Student: The target is a DUF465 domain-containing protein, with this sequence: MTTVRTLAAVGDPMQGPTAADLDATEREMPVILAERDLLDAEIAVLDRAPTEVDEQRLRRARRRLLAARRDLANRTTEAVPEVGA

The starting minibinder is: SQIARLLRKAANILAKSGSPQAEEWLEYYYRMLMELAKDRPEARRELEEAYEEGRRRIEEARQ

This is the structural model for those sequences.
């Protein structure tokens, strides 16, 4: 398929898969998107020394990923586990 | 080797996602990372290995 047209339409250096492209379950989607965002931020700084803006992007992405993982874990715990007893 | 590590992360994300286009997106990341690694033979070799591993992982996740 033609997934290669990414950089011409956007001013950003790169554009990874969208949520629709990832096709994850609604429950897991926030974690997968956060993982993708962190990955993209890490790739963006591979070819140069990170600027302060780059470092802020990395910190923000890491915090969002941790928060998304906590939210998923909390939702799993809130749903009364029928099996875990 | 950091470049190859990031491709392995991409493969893991794509395998977990279940996307029917996971291989195409892995190739997207591979080509992008290869641009950064092409002047470093050891990094290029590691990236090629990570790409093959990633494709296998994605295929196994579908099975």
């Amino acid at each position: 398929m033609t997934t290669v047209r990414t950089l011409a339409a956007v001013g950003d250096p790169m554009q990874g898969p969208t949520a629709a492209d990832l096709d994850a379950t609604e429950r897991e989607m926030p974690v997968i998107l956060a993982e993708r965002d962190l990955l993209d931020a890490e790739i963006a700084v591979l070819d140069r020394a990170p600027t302060e803006v780059d470092e802020q992007r990395l910190r923000r992405a890491r915090r969002r990923l941790l928060a998304a993982r906590r939210d998923l874990a909390n939702r799993t715990t809130e749903a009364v586990p029928e099996v875990g007893a | 080797s950091q470049i190859a590590r990031l491709l392995r992360k991409a493969a893991n994300i794509l395998a977990k996602s279940g996307s029917p286009q996971a291989e195409e997106w892995l190739e997207y990341y591979y080509r992008m990372l290869m641009e950064l690694a092409k002047d470093r033979p050891e990094a290029r070799r590691e990236l090629e290995e990570a790409y093959e591993e990633g494709r296998r992982r994605i295929e196994e996740a579908r099975q």

Tutor: All the structures and outcomes here are computed predictions, plausible but not verified by measurement.

Student: What does M32Q+L36K do to the binder?

Tutor: Both positions are on its second helix, where Met32 rests against the target's Met14 and Ile43, and Leu36 against the target's Leu46 and Asp47. Predicted affinity rises, and this design becomes the parent. Gln32 has no lasting contact, while Lys36 still touches Leu46 and forms a salt bridge with Asp47. A positive charge probably suits that acidic neighbor better than leucine does, though neither mutation is tested alone.

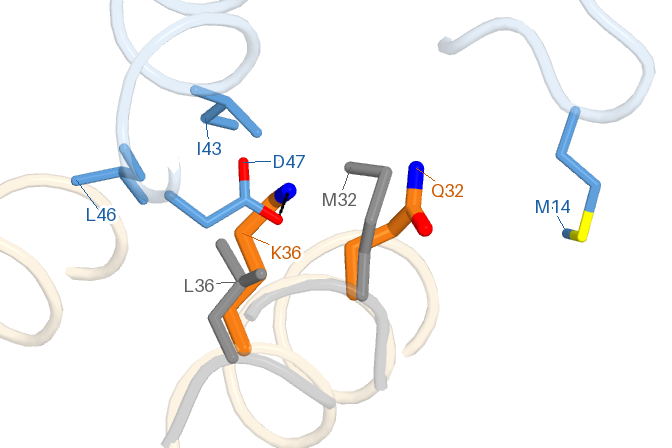
L36K and M32Q beside target Met14, Ile43, Leu46 and Asp47, with old side chains in gray, new ones in orange and target residues in blue. Only one of the repeated predictions is pictured each time, with dashes for its possible hydrogen bonds; the text counts only contacts that most of the models share.

Student: What about Y28F, on the same helix?

Tutor: Tyr28 lies against the target's Met14 and Gly16 and hydrogen-bonds to their backbone. Predicted affinity is about level, so the parent stays. Phe28 covers target Met14, Gln15 and Gly16, which suggests that the ring can serve without its hydroxyl.

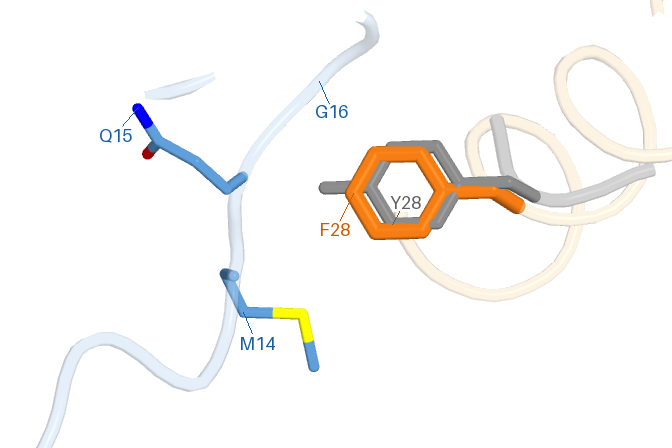
Y28F with target Met14, Gln15 and Gly16.

Student: How does L14K fare?

Tutor: Leu14, on the binder's first helix, only grazes the target's Leu22. Predicted affinity falls sharply, and the design cannot be placed reliably on the target. The leucine may support the binder's own hydrophobic packing, where a charge would be costly.

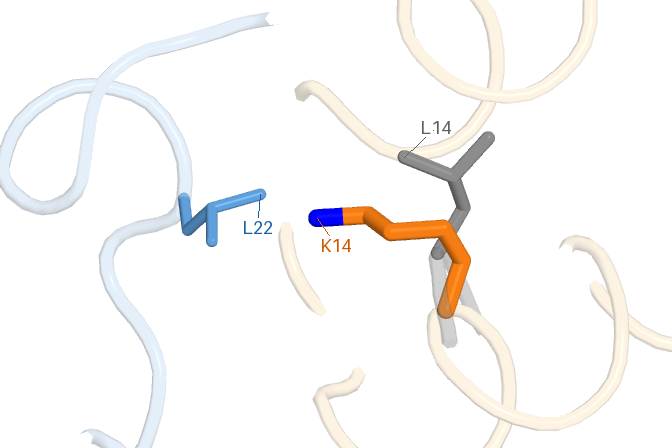
L14K with target Leu22.

Student: And I3A, near the start of that helix?

Tutor: Ile3 sits against the target's Leu46. With alanine there, predicted affinity rises, so I3A joins M32Q+L36K in the parent. Ala3 hardly reaches Leu46, and the contacts do not explain the gain. Alanine's strong preference for helices may contribute.

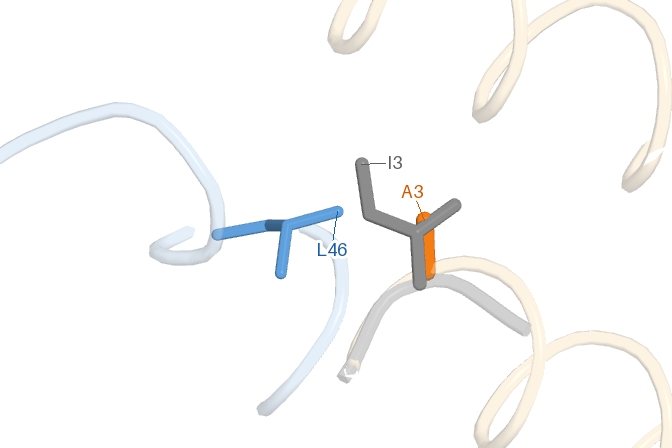
I3A with target Leu46.

Student: What happens with Q2R+Y29Q?

Tutor: The binder's Gln2 touches target Leu46. Tyr29, on its second helix, nestles against target Pro17, Leu39 and Ile43 and hydrogen-bonds to Asp40. The pair brings a large fall in predicted affinity. Arg2 still meets Leu46, but Gln29 merely brushes Ile43. The binder's Arg5 also loses its salt bridge to target Glu42, and its Ser17 and Ser19 lose contacts with target Leu22. Removing the ring is the likelier cause, although the two mutations are not separated.

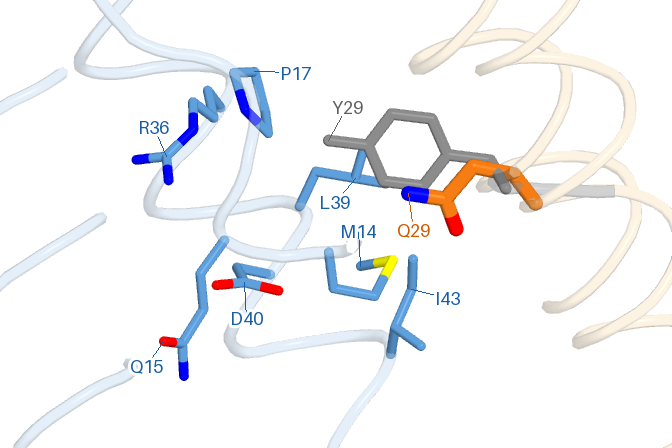
Y29Q among target residues including Pro17, Leu39, Asp40 and Ile43.

Student: What does the larger side chain of I13W do?

Tutor: Ile13, on the first helix, contacts the target's Glu35 and Leu39. Predicted affinity falls steeply. Trp13 keeps both and also reaches target Pro17, Leu22, Ile32 and Arg36, but the binder loses its Arg5 salt bridge and the hydrogen bond from Ser17 to the target's Leu22 backbone. The bulky ring may disturb the surrounding fit even as it touches more of the target.

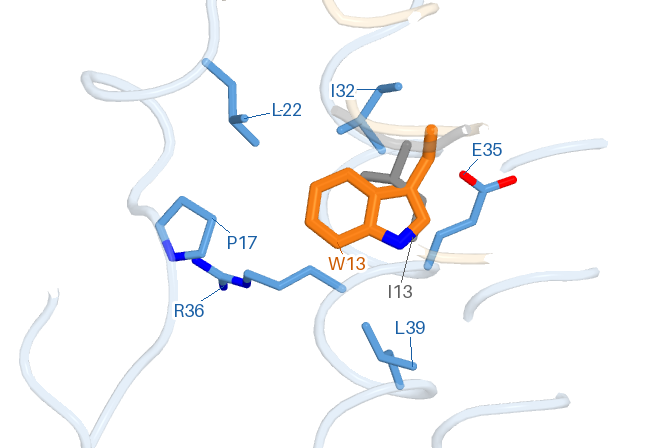
I13W with target Pro17, Leu22, Ile32, Glu35, Arg36 and Leu39.

Student: How about L6P?

Tutor: The binder's Leu6 lies across a target helix, meeting Leu39, Glu42, Ile43 and Leu46. Here predicted affinity falls a long way. Pro6 retains only Leu46, and the binder's Gln2 and Arg5 lose their contacts too. Proline offers less hydrophobic surface and lacks the backbone NH that a helix needs, so it probably harms both the packing and the first helix itself.

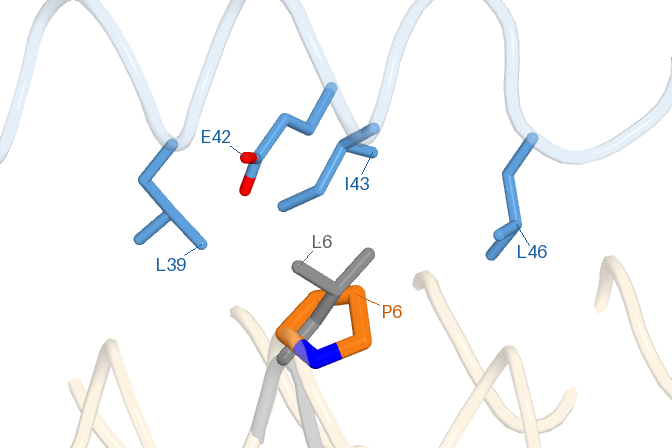
L6P with target Leu39, Glu42, Ile43 and Leu46.

Student: One turn along, what comes of A10Q?

Tutor: Ala10 makes only glancing contact with the target's Leu39. The result is a steep fall in predicted affinity. Gln10 now presses on Leu39, as does the binder's Lys9, while its Leu6 loses that contact. Binder Arg5 and Lys9 both lose salt bridges to target Glu42, and a new hydrogen bond from binder Tyr28 to the target's Asp12 backbone does not make up the difference. A small residue here seems to leave room for its neighbors to settle.

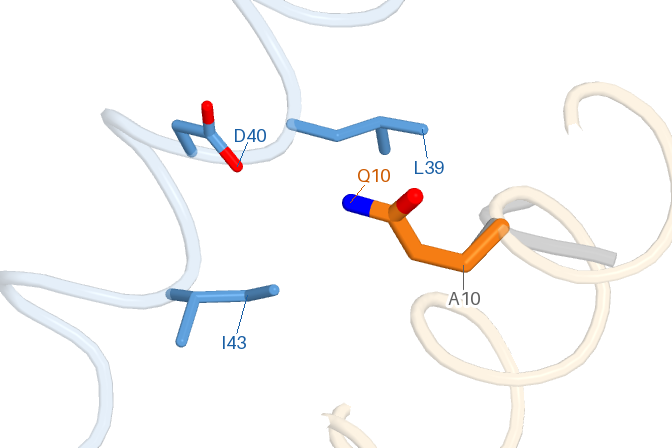
A10Q with target Leu39, Asp40 and Ile43.

Student: What does L14F give?

Tutor: The parent's Leu14 has just its light touch on target Leu22. Predicted affinity falls heavily with phenylalanine. Phe14 finds no stable partner on the target, and the binder's Arg5, Ser17 and Ser19 lose contacts. Since a hydrophobic ring fares poorly just as lysine does, leucine's size and shape may be what positions the end of the helix and the following loop.

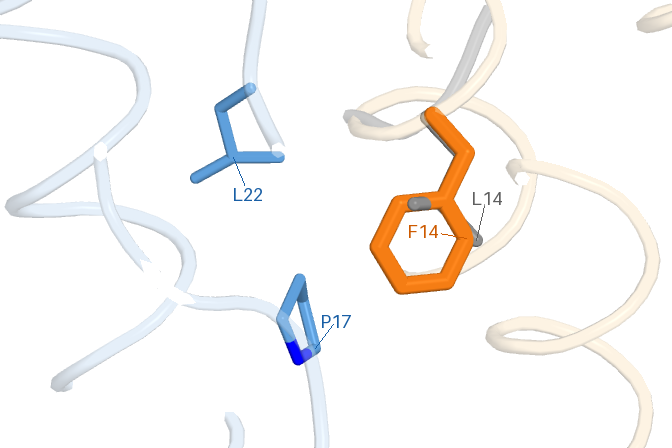
L14F with target Pro17 and Leu22.

Student: How does Y28F behave now that the parent carries I3A?

Tutor: In this parent, Tyr28 rests on the target's Pro13 and Gly16. There is little change in predicted affinity, and tyrosine is kept. Phe28 again lies along target Met14, Gln15 and Gly16, so this target loop appears to accept either ring.

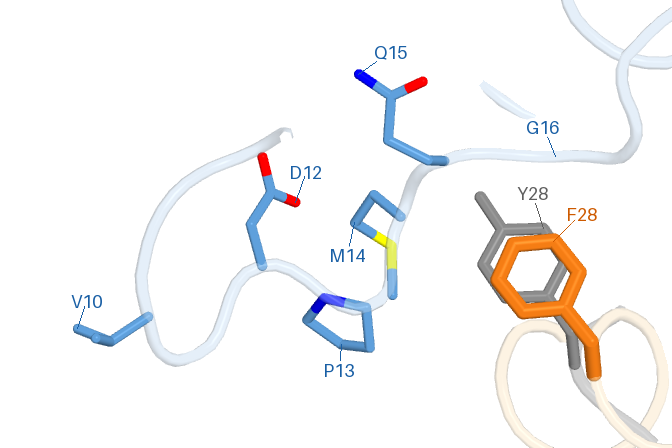
Y28F near target residues including Pro13, Met14, Gln15 and Gly16.

Student: What about K9E+W25I+Y29F?

Tutor: The binder's Lys9 forms a salt bridge with target Glu42. On its second helix, Trp25 covers target Val10, Gly16, Pro17 and Asp21, and Tyr29 meets target Pro17, Leu39, Ile43 and Asp40. Predicted affinity falls greatly, and no dependable binding arrangement emerges. Glu9 would face a like charge, Ile25 would cover less surface, and Phe29 could not hydrogen-bond to Asp40. Any of these might contribute.

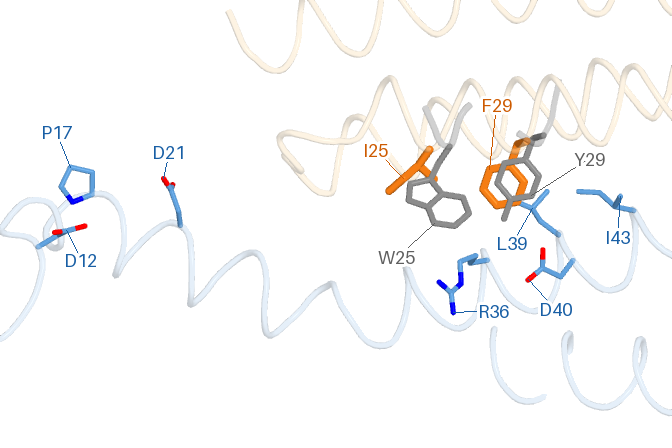
Y29F and W25I with target residues including Pro17, Asp21, Leu39, Asp40 and Ile43.

Student: And Y29I by itself?

Tutor: That replaces the tyrosine linking the target's loop at Pro17 to its helix at Leu39, Asp40 and Ile43. A large fall in predicted affinity follows. Ile29 scarcely reaches Ile43, the binder shifts on the target, and its Arg5, Ser17 and Ser19 lose contacts. Hydrophobicity alone seems insufficient without tyrosine's reach and polar tip.

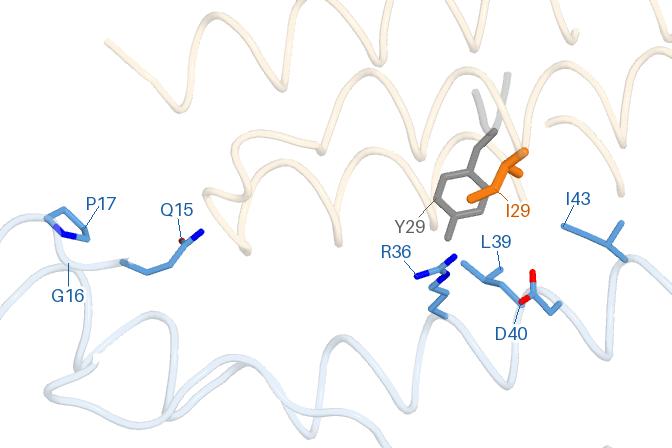
Y29I with target residues including Pro17, Leu39, Asp40 and Ile43.

Student: What is the effect of L14Y+K16I+S17N?

Tutor: These sit toward the end of the binder's first helix. Leu14 grazes target Leu22, and Lys16 pairs with target Glu35. Ser17 touches Leu22 and hydrogen-bonds to its backbone, with a further backbone-to-backbone bond to target Ala24. Predicted affinity falls far below the parent's. Tyr14 does contact Leu22, but Ile16 has no steady partner and Asn17 touches only target Ile32. The binder's Arg5, Ile13 and Trp25 also lose contacts. Both the missing polar bonds and a large ring at position 14 could be responsible.

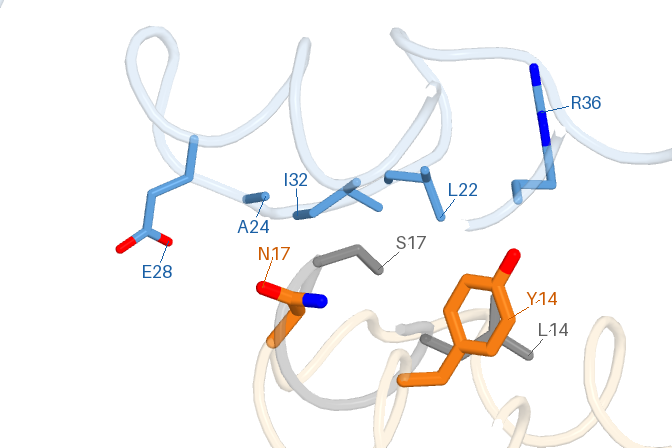
S17N and L14Y with target Leu22, Ala24, Glu28, Ile32 and Arg36.

Student: L6I swaps one isomer for another. What happens?

Tutor: The binder's Leu6 contacts target Leu39, Glu42, Ile43 and Leu46. Predicted affinity falls sharply. Ile6 touches the very same residues, so its own contacts do not explain this, but the binder loses its Arg5 salt bridge and the contact between its Leu33 and target Ile43. Branching closer to the backbone may alter how the helices seat. Together with L6P, this points to a need for leucine's particular shape.

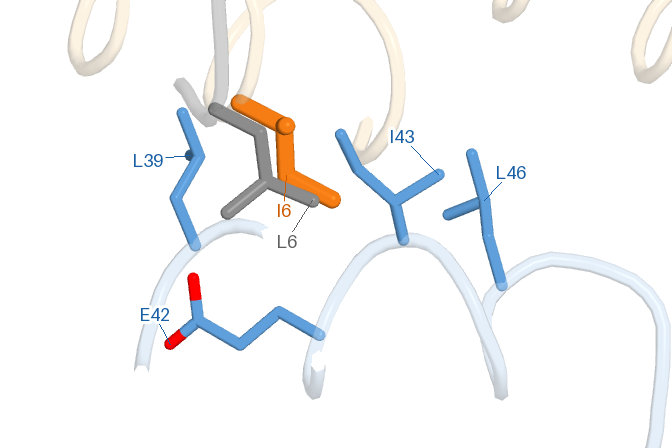
L6I with target Leu39, Glu42, Ile43 and Leu46.

Student: How does L33H turn out?

Tutor: Leu33, on the binder's second helix, leans on target Ile43. With histidine, predicted affinity falls steeply, and the binder's placement becomes uncertain. A polar ring is probably a poor partner for this hydrophobic part of the target.

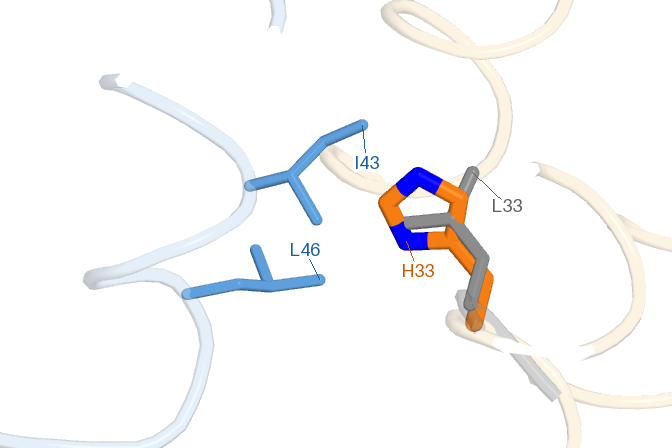
L33H, laid onto the parent's pose, with target Ile43 and Leu46.

Student: What about I13H+G18M+S19K?

Tutor: The binder's Ile13 touches target Glu35 and Leu39. In the loop after the first helix, Gly18 skims target Leu22 and Asp23, while Ser19 rests on Leu22 and hydrogen-bonds to the target backbone at Asp21 and Leu22. Predicted affinity falls by a wide margin, leaving no trustworthy model of the complex. Histidine may spoil the hydrophobic contact, or the long side chains may distort the loop, but their effects cannot be told apart.

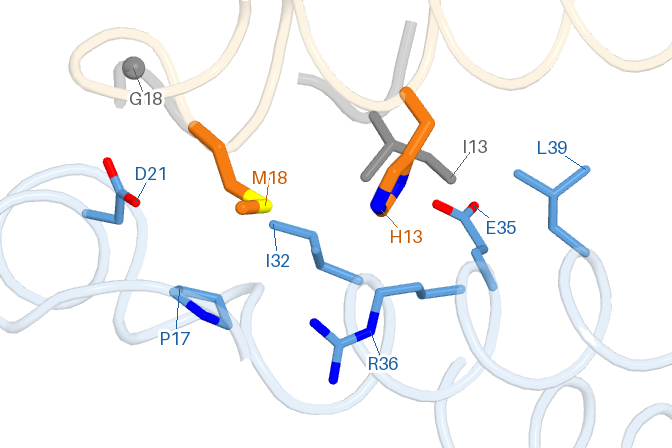
I13H and G18M with target residues including Asp21, Ile32, Glu35 and Leu39.

Student: What does Y29L do?

Tutor: The parent's Tyr29 spans target Pro17, Leu39 and Ile43 and bonds to Asp40. The fall in predicted affinity is large. Leu29 keeps only Ile43, and the binder moves: its Leu14 now meets target Pro17, while its Ser17, Ser19 and Trp25 lose contacts around target Asp21 and Leu22. Like glutamine and isoleucine, leucine appears unable to bridge the target's loop and helix.

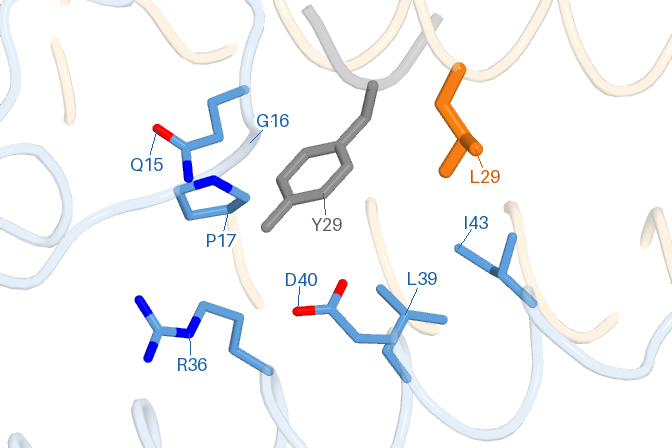
Y29L with target residues including Pro17, Leu39, Asp40 and Ile43.

Student: And Q2E?

Tutor: Gln2, at the start of the binder, lies against target Leu46. Predicted affinity holds roughly steady, and the parent is retained. Glu2 makes the same contact, as arginine did, so that contact probably depends little on the side chain's tip.

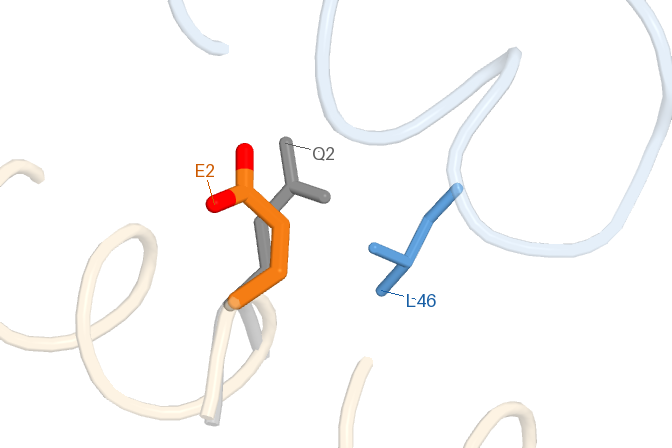
Q2E with target Leu46.

Student: How does R5K+E24F+D39G fare?

Tutor: On the binder, Arg5 of the first helix pairs with target Glu42, Glu24 of the second just reaches target Val10, and Asp39, in a loop, has no lasting target contact. Predicted affinity rises, making this the new parent. Phe24 settles against target Met14, and binder Tyr28 gains a hydrogen bond to the target's Gly16 backbone. Neither Lys5 nor Gly39 holds on to the target. The new hydrophobic contact is a plausible cause, but no mutation is isolated. The Arg5 salt bridge appears dispensable here, so its loss alone is unlikely to explain the earlier falls.

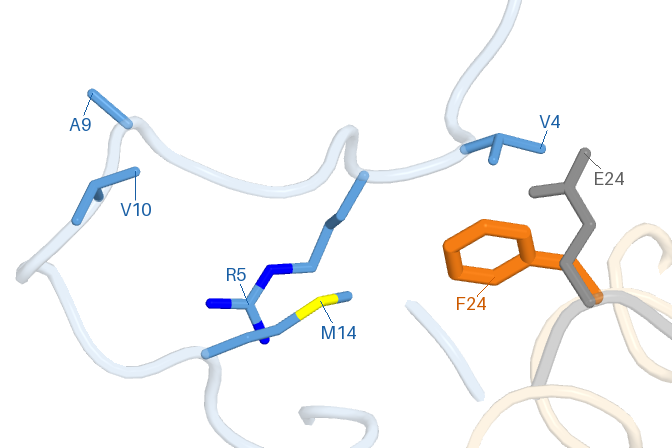
E24F with target Val4, Arg5, Ala9, Val10 and Met14.

Student: Which design is best overall?

Tutor: That one, which carries I3A+R5K+E24F+M32Q+L36K+D39G. Its predicted affinity is far above the starting design's, and its interface is modelled with confidence. Its sequence is: SQAAKLLRKAANILAKSGSPQAEFWLEYYYRQLMEKAKGRPEARRELEEAYEEGRRRIEEARQ

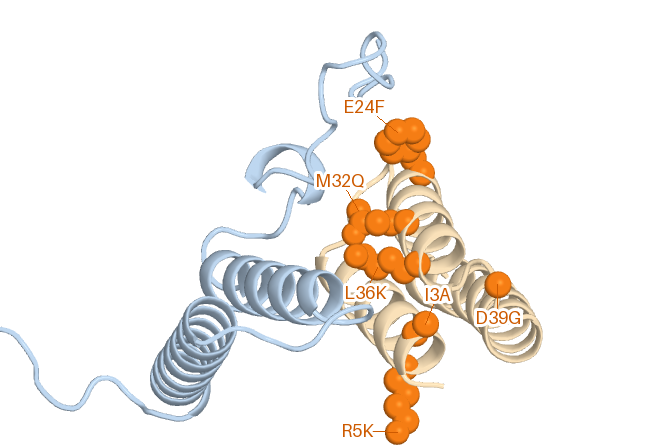
The whole final complex, with the target in pale blue, the binder in pale orange and the side chains that differ from the start as orange spheres.

Student: So what does this target want from a binder?

Tutor: The predictions favor closely fitted hydrophobic side chains along the target's Leu39, Ile43 and Leu46, supplied by binder Leu6, Ile13 and Leu33. Tyrosine at binder position 29 joins that patch to target Pro17 and bonds to Asp40. Around it, the binder's Lys9, Lys16 and Lys36 pair with the target's Glu42, Glu35 and Asp47, respectively.

Against the target loop from Met14 to Pro17, the favored design places aromatic rings at binder positions 24, 25 and 28, with either tyrosine or phenylalanine accepted at 28. The binder's small Ser17 and Ser19 hydrogen-bond to the target backbone at Asp21 and Leu22.

The predictions also favor keeping binder Ala10 and Leu14, however little they touch the target, and alanine at position 3, while position 2 takes glutamine or glutamate. They argue against proline or isoleucine at 6, extra bulk at 10 or 13, lysine or a ring at 14, a shorter nonaromatic side chain at 29, and histidine at 33.